# Varying a minibinder against a polyisoprenoid-binding protein

The target is a polyisoprenoid-binding protein from Solirubrobacterales.

Target sequence: MSTATTPITGTWTIDAVHSSVGFSVKHIVSRFRAGFEQVEGSFDADAGVLVGRAPVESIDVTQPDFRGHLLSPDFFDVANHPTIDFVSRELTLSPDGTATATGELTLLGVTKPVVATGEYTETTEGPAGTIFGLELEAKVDRHDFGLSWNMEAPGGRKVVGDEVTITVSLELLQQA

Starting binder sequence: QNFDENEVHYYTYPLLMGKPIDLSKYSPFEVEIIKRAYINIRIFADEDYSEDSFTEEDFLKFLASR

Here is the predicted structure of the unmutated complex.
């Protein structure tokens, strides 16, 4: 039973300063993790449509050689594909605080269906107006998007794993 | 020493590609990160290798064999 919170209806804007998209993948004996900042987009809560865009150049890897490799045609190929994009077909915010989204992810110019699950918060009042939080997770096989770079360790084992975990952390600001 | 796991990954590529690595260009702390990357590659590649298998001699020979 909702008692006193503003319902999540209408149009909301992604707050790029407080929002991020991260990924992780197995790399040797552990996971390599990185994120993209300056995430832009909007959420139409009535239609269940979330539109998001992350600039590839906002990746938070600063070591020059490694960053250069990630931005090259071997990985994200920023010169030809400057953004990673998502559009939901359906997004459900359940009364128990869980969230599910189905939609399409575009990476390296390839668009594939994806299912994301997670949680959302009740609305609260912030300095710029009413906000709520949305956190979602999805898992994809990077080869489905053509992101297939790898290398072998001594003995022939592949260094980079196939499955990428994507985590999305959004703060959404109510539009008038 | 505690270090960012991602920093270890930054050296994995140069070590695996056989790129020349001049240890004199790195701080002692950075050299320890490079050693950690080497150890991780060896553990990953060889089920009998453990952290206790590491020697400076083997590491330096690995770097010199490039």

All structures and binding changes described here are computer predictions, not measurements.

## 1. What does F44Y do?

The modelled interface is about as good as before, so the starting design stays. F44, in the binder's second helix, lies against target loop residues I28, V29, A153, R157, K158 and V159. Tyrosine keeps the aromatic ring and adds a hydrogen bond to the backbone of target K158, but loses touch with V159.

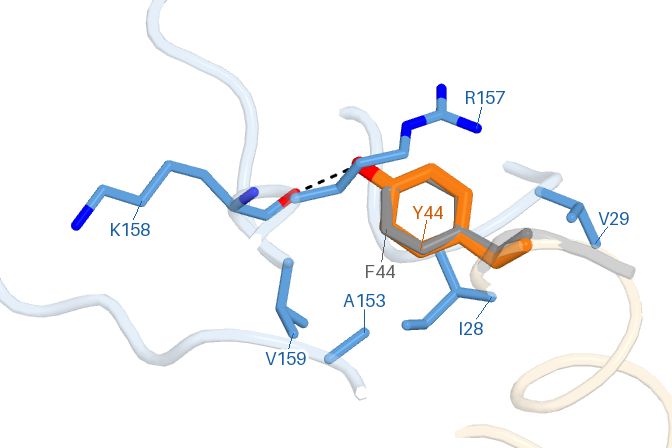
F44Y beside target I28, V29, A153 and R157 to V159, with the old side chain gray, the new one orange and target residues blue. Throughout, dashed lines are the polar contacts of just the one model drawn; only those that persist from model to model count as bonds in the text.

## 2. How does F44V/A45V fare?

The pair is expected to hurt and is dropped. In the starting design, binder A45 touches target P154, next to the patch F44 covers. The variant has no reliable docked position. Losing the ring or enlarging its neighbor could each be responsible.

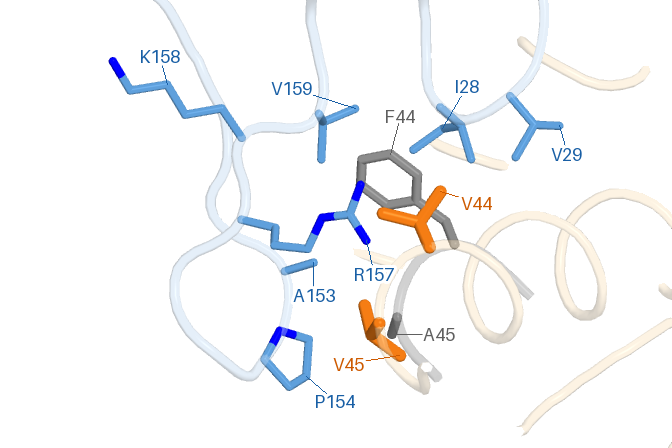
F44V/A45V with target I28, V29, A153, P154 and R157 to V159.

## 3. What happens with L16Y?

The calculation disfavors it, and leucine stays. L16, in the binder's first helix, rests on target M151 and A153. Tyrosine may be too bulky or polar for this hydrophobic spot, though the variant's placement is too uncertain to tell.

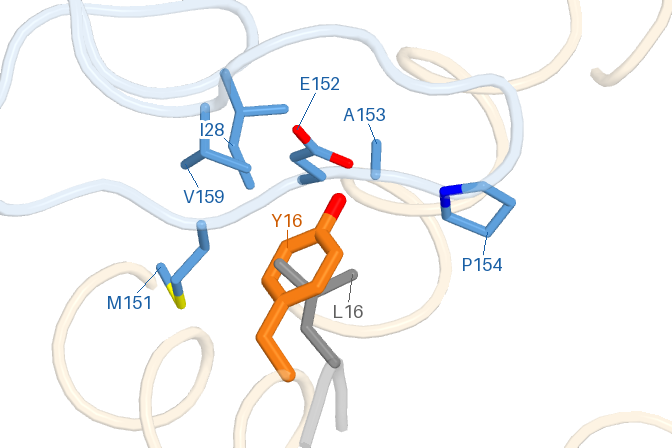
L16Y near target I28, M151 to P154 and V159.

## 4. What is the effect of H9N/Y13I?

Predicted binding is essentially unchanged, and neither mutation is kept. Binder H9, in the first helix, hydrogen-bonds to target H27 and S30 and lies against F32. Asparagine keeps the S30 bond and adds one to the R31 backbone, giving up the H27 bond and F32. Isoleucine at 13 retains tyrosine's contacts with target W149 and M151 and adds F66.

Elsewhere, binder E5 forms a salt bridge with target R33, while binder M17 leaves target M151. Gains and losses may cancel.

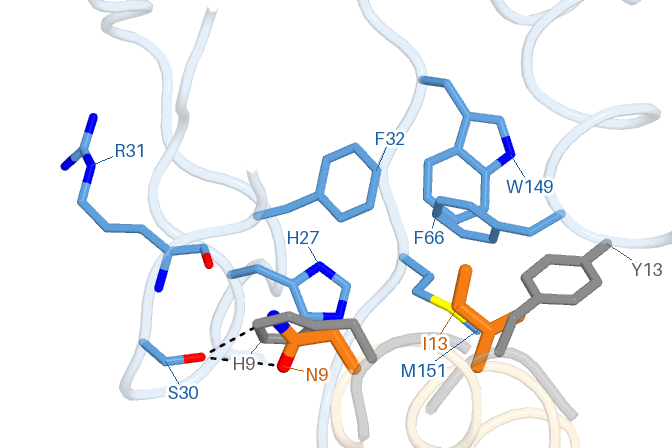
H9N/Y13I among target H27, S30, R31, F32, F66, W149 and M151.

## 5. What does H9I do?

The modelled interface improves greatly, making this the best design so far. Isoleucine gives up histidine's hydrogen bonds and nestles against target H27, S30, F32 and F66. These aromatic surroundings probably suit a branched hydrophobic side chain better than a polar one.

Binder E5 also touches target S30 and forms the R33 salt bridge, although that bridge appeared in variant 4 without an overall gain.

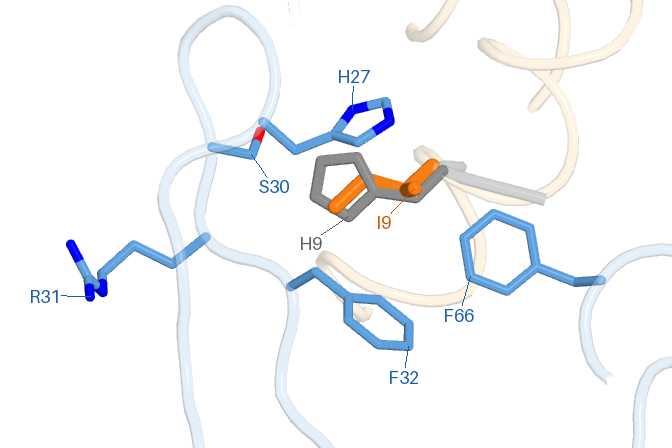
H9I with target H27, S30, R31, F32 and F66.

## 6. How does E5A/I9D compare?

It is expected to be a much weaker binder than the H9I design, which stays. Alanine at 5 cannot form the salt bridge to target R33, and aspartate brings a charge to the spot beside target F32 and F66. Either could be costly, and the prediction gives no dependable arrangement of the complex.

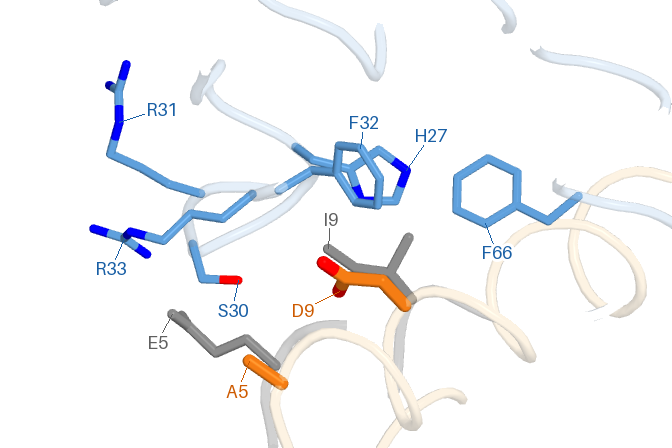
E5A/I9D near target H27, S30 to R33 and F66.

## 7. What comes of F44Q?

The modelled interface deteriorates sharply, so F44 remains. The binder no longer docks convincingly. Flexible, polar glutamine is probably a poor substitute for a broad ring against target I28, V29 and A153.

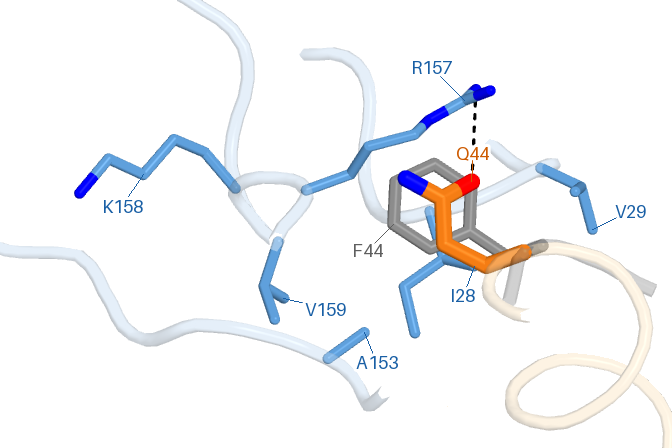
F44Q beside target I28, V29, A153 and R157 to V159.

## 8. What does T12E change?

It is expected to enhance affinity, and H9I/T12E becomes the best design so far. In the H9I design, T12 of the first helix touches only target I28. Glutamate keeps that contact and also lies against target H27 and hydrogen-bonds to it, while binder I9 loses touch with target S30. The longer side chain plausibly positions its carboxylate well for the histidine.

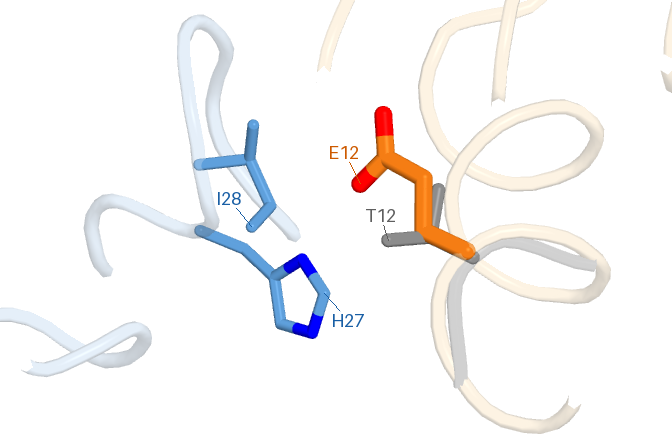
T12E next to target H27 and I28.

## 9. What is the result of I9L/E12R?

The calculation strongly disfavors the pair, which is discarded. Binder I9 and E12 both contact target H27, and with them replaced, the binder's position is uncertain. Leucine branches differently from isoleucine, and arginine reverses the charge at 12. Their separate effects are unknown.

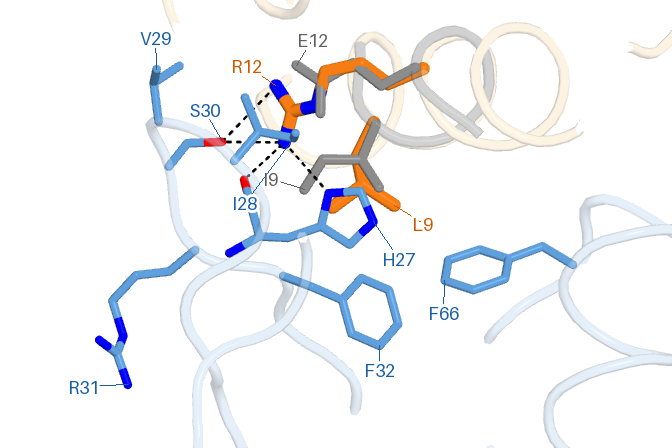
I9L/E12R with target H27 to F32 and F66.

## 10. How does Y10I/F44L perform?

This variant is expected to reduce affinity greatly and is not kept. In the first helix, isoleucine at 10 retains target Q63 and F66 but loses tyrosine's contact with V61. Leucine at 44 loses target V29, K158 and the backbone hydrogen bond to R157. Binder I9 also parts from target F66. Smaller side chains seem to cover less of the target, but neither mutation can be singled out.

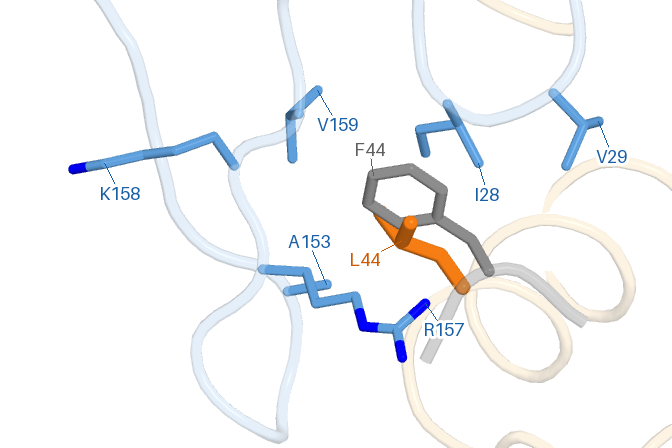
F44L beside target I28, V29, A153 and R157 to V159.

## 11. What does Y13W do?

The calculation shows no clear preference, so H9I/T12E stands. In that design, binder Y13 lies against target F66, H69, W149 and M151 and hydrogen-bonds to H69. Tryptophan touches the same residues plus D65 but loses the hydrogen bond, apparently an even trade.

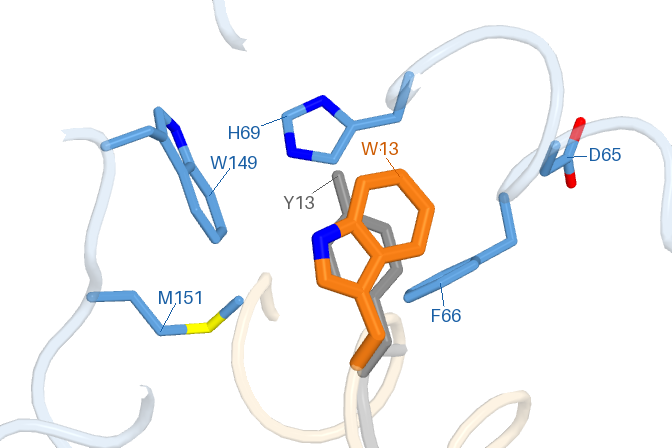
Y13W among target D65, F66, H69, W149 and M151.

## 12. What happens with I9L/L16R?

The pair is expected to hurt badly and is set aside. No trustworthy complex emerges. Binder L16 sits among target I28, M151, A153 and V159, a hydrophobic cluster likely to be a poor home for arginine's charge. However, I9L is also present in variant 9 and could contribute to both results.

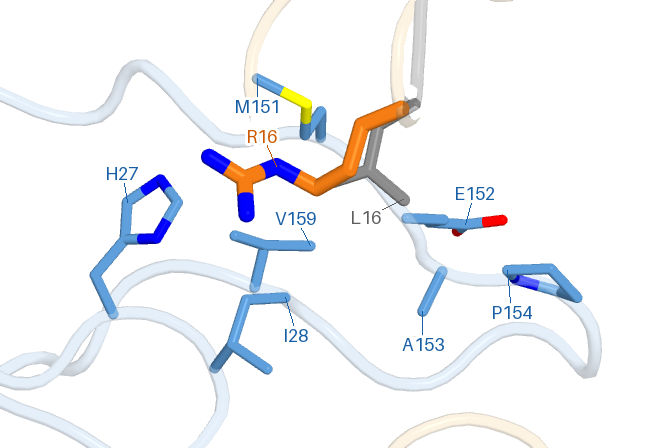
L16R, with the variant laid onto the earlier design's pose, near target H27, I28, M151 to P154 and V159.

## 13. What is the effect of F44R?

A much weaker binder is expected, and phenylalanine stays. The docking is unreliable, so only the old contacts offer a guide. Arginine would bring a positive charge close to target R157 and K158 and remove the ring that covers I28 and V159.

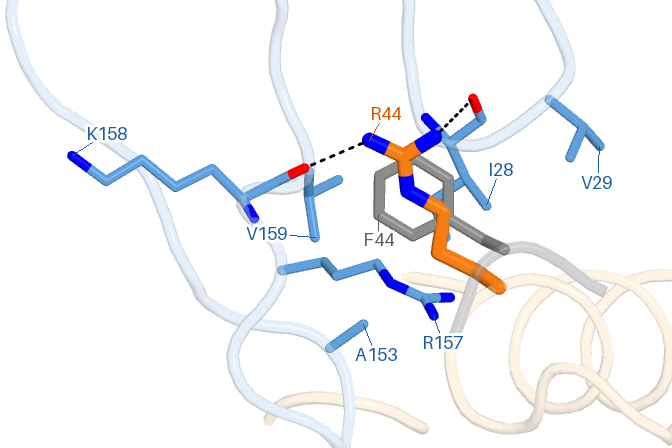
F44R with target I28, V29, A153 and R157 to V159.

## 14. How does I9G fare?

The modelled interface deteriorates severely, and I9 is retained. Isoleucine lies against target H27, F32 and F66, whereas glycine only grazes H27. Removing the side chain probably leaves a gap, and glycine may also loosen the binder's helix.

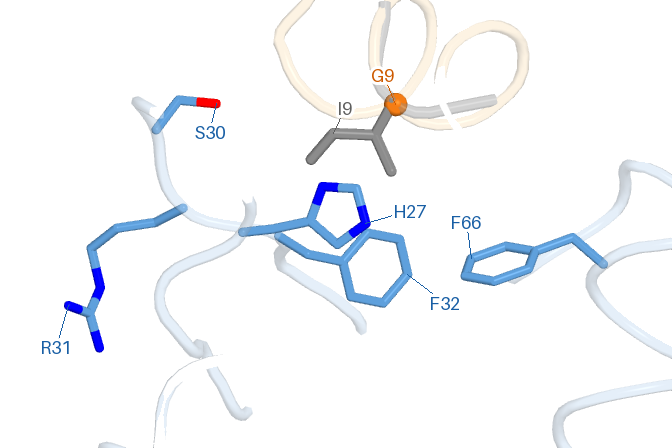
I9G near target H27, S30, R31, F32 and F66.

## 15. What does M17F change?

Predicted affinity stays about level, and the mutation is not adopted. M17, in the binder's first helix, touches target M151. Phenylalanine also reaches target W149, but binder Y13 loses M151, so the ring may simply redistribute the packing.

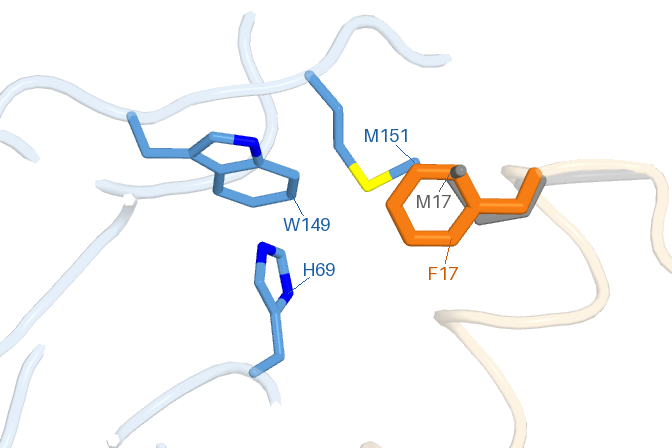
M17F beside target H69, W149 and M151.

## 16. What comes of E12D?

The calculation disfavors it heavily, so glutamate stays. Aspartate has the same charge, still touches target H27 and I28, and still hydrogen-bonds to H27. These contacts do not explain the drop. Binder Y13 does lose its hydrogen bond to target H69, which could mean that the shorter side chain shifts the helix.

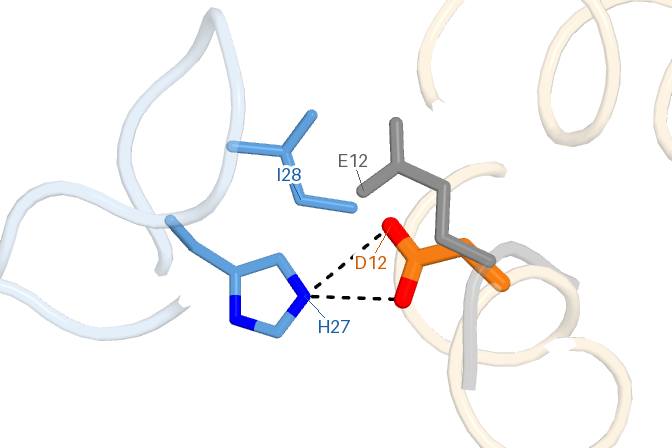
E12D next to target H27 and I28.

## 17. How does Y13W/P14L compare?

The pair is expected to help and joins H9I/T12E in the best design so far. Binder W13 lies against target D65, F66, H69 and M151, without tyrosine's W149 contact or H69 hydrogen bond. Binder P14 has no steady target contact, and leucine only brushes D65.

Nearby, binder Y10 gains packing and a hydrogen bond with target D65 but leaves V61. Binder I9 trades target F66 for R31, and binder L16 leaves target A153.

Since Y13W alone makes little difference, P14L appears to matter, by itself or together with tryptophan. Proline strains helices, so replacing it may let the first helix settle differently.

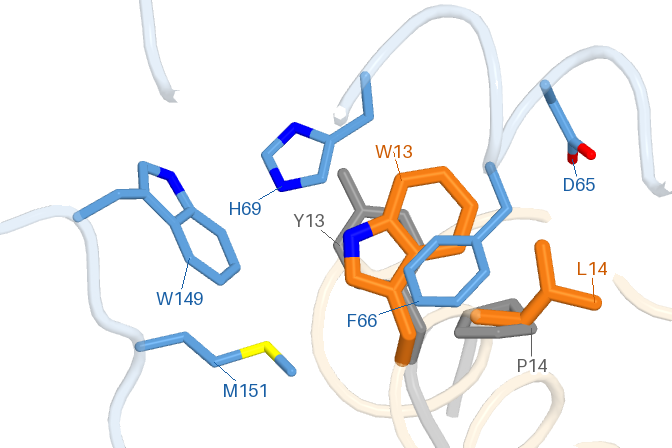
Y13W/P14L with target D65, F66, H69, W149 and M151.

## 18. What does N40M do?

The modelled interface holds about steady, and asparagine is kept. N40, in the binder's second helix, rests on target V29. Methionine only skims target I28 and V29, so its hydrophobic side chain seems to find little to grip.

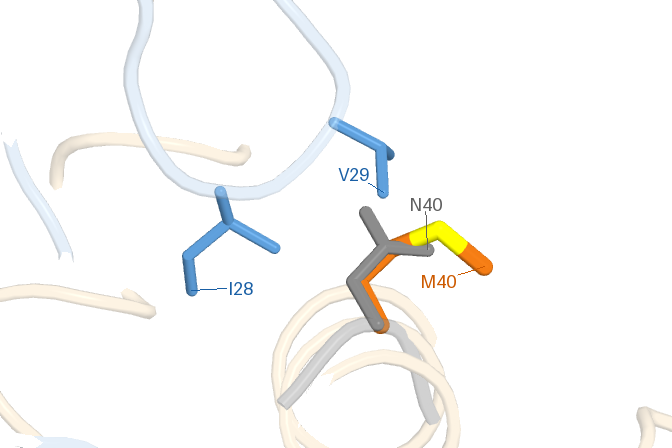
N40M near target I28 and V29.

## What does this target want from a binder?

The best design overall carries H9I/T12E/Y13W/P14L. It has a confidently modelled interface and is expected to be a much stronger binder than the starting design.

Final binder sequence: QNFDENEVIYYEWLLLMGKPIDLSKYSPFEVEIIKRAYINIRIFADEDYSEDSFTEEDFLKFLASR

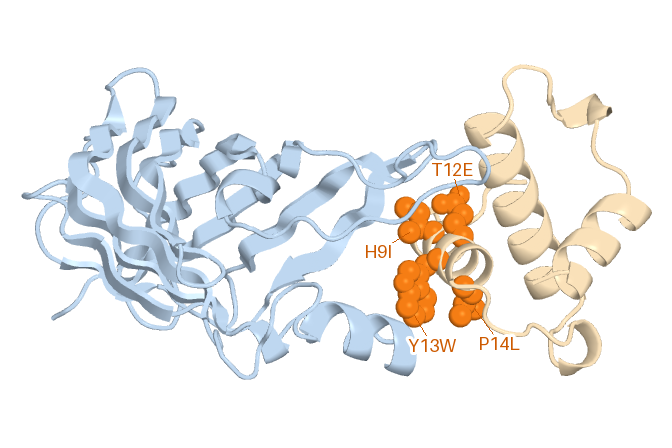
The whole final complex, with the target pale blue, the binder pale orange and side chains that differ from the start as orange spheres.

In the binder's first helix, the predictions favor isoleucine at 9 against target H27 and F32, and glutamate at 12 reaching H27. Position 13 accepts tyrosine or tryptophan near target F66, H69 and M151, and with tryptophan there, leucine is preferred to proline at 14. Leucine at 16 and methionine or phenylalanine at 17 cover target M151. Binder E5 and N6 bond to target R33, and binder Y10 to target D65, though their individual contributions are untested.

In the second helix, the predictions favor an aromatic ring at 44, phenylalanine or tyrosine, against target I28, A153, R157 and K158. Binder I41 and A45 rest alongside on target P154.

The calculation argues against glycine at 9, aspartate at 12, tyrosine at 16, and glutamine or arginine at 44. Leucine or aspartate at 9, arginine at 12 or 16, and valine or leucine at 44 are also suspect, but appear only in disfavored pairs. Extra bulk at 17 or 40 brings no clear predicted benefit.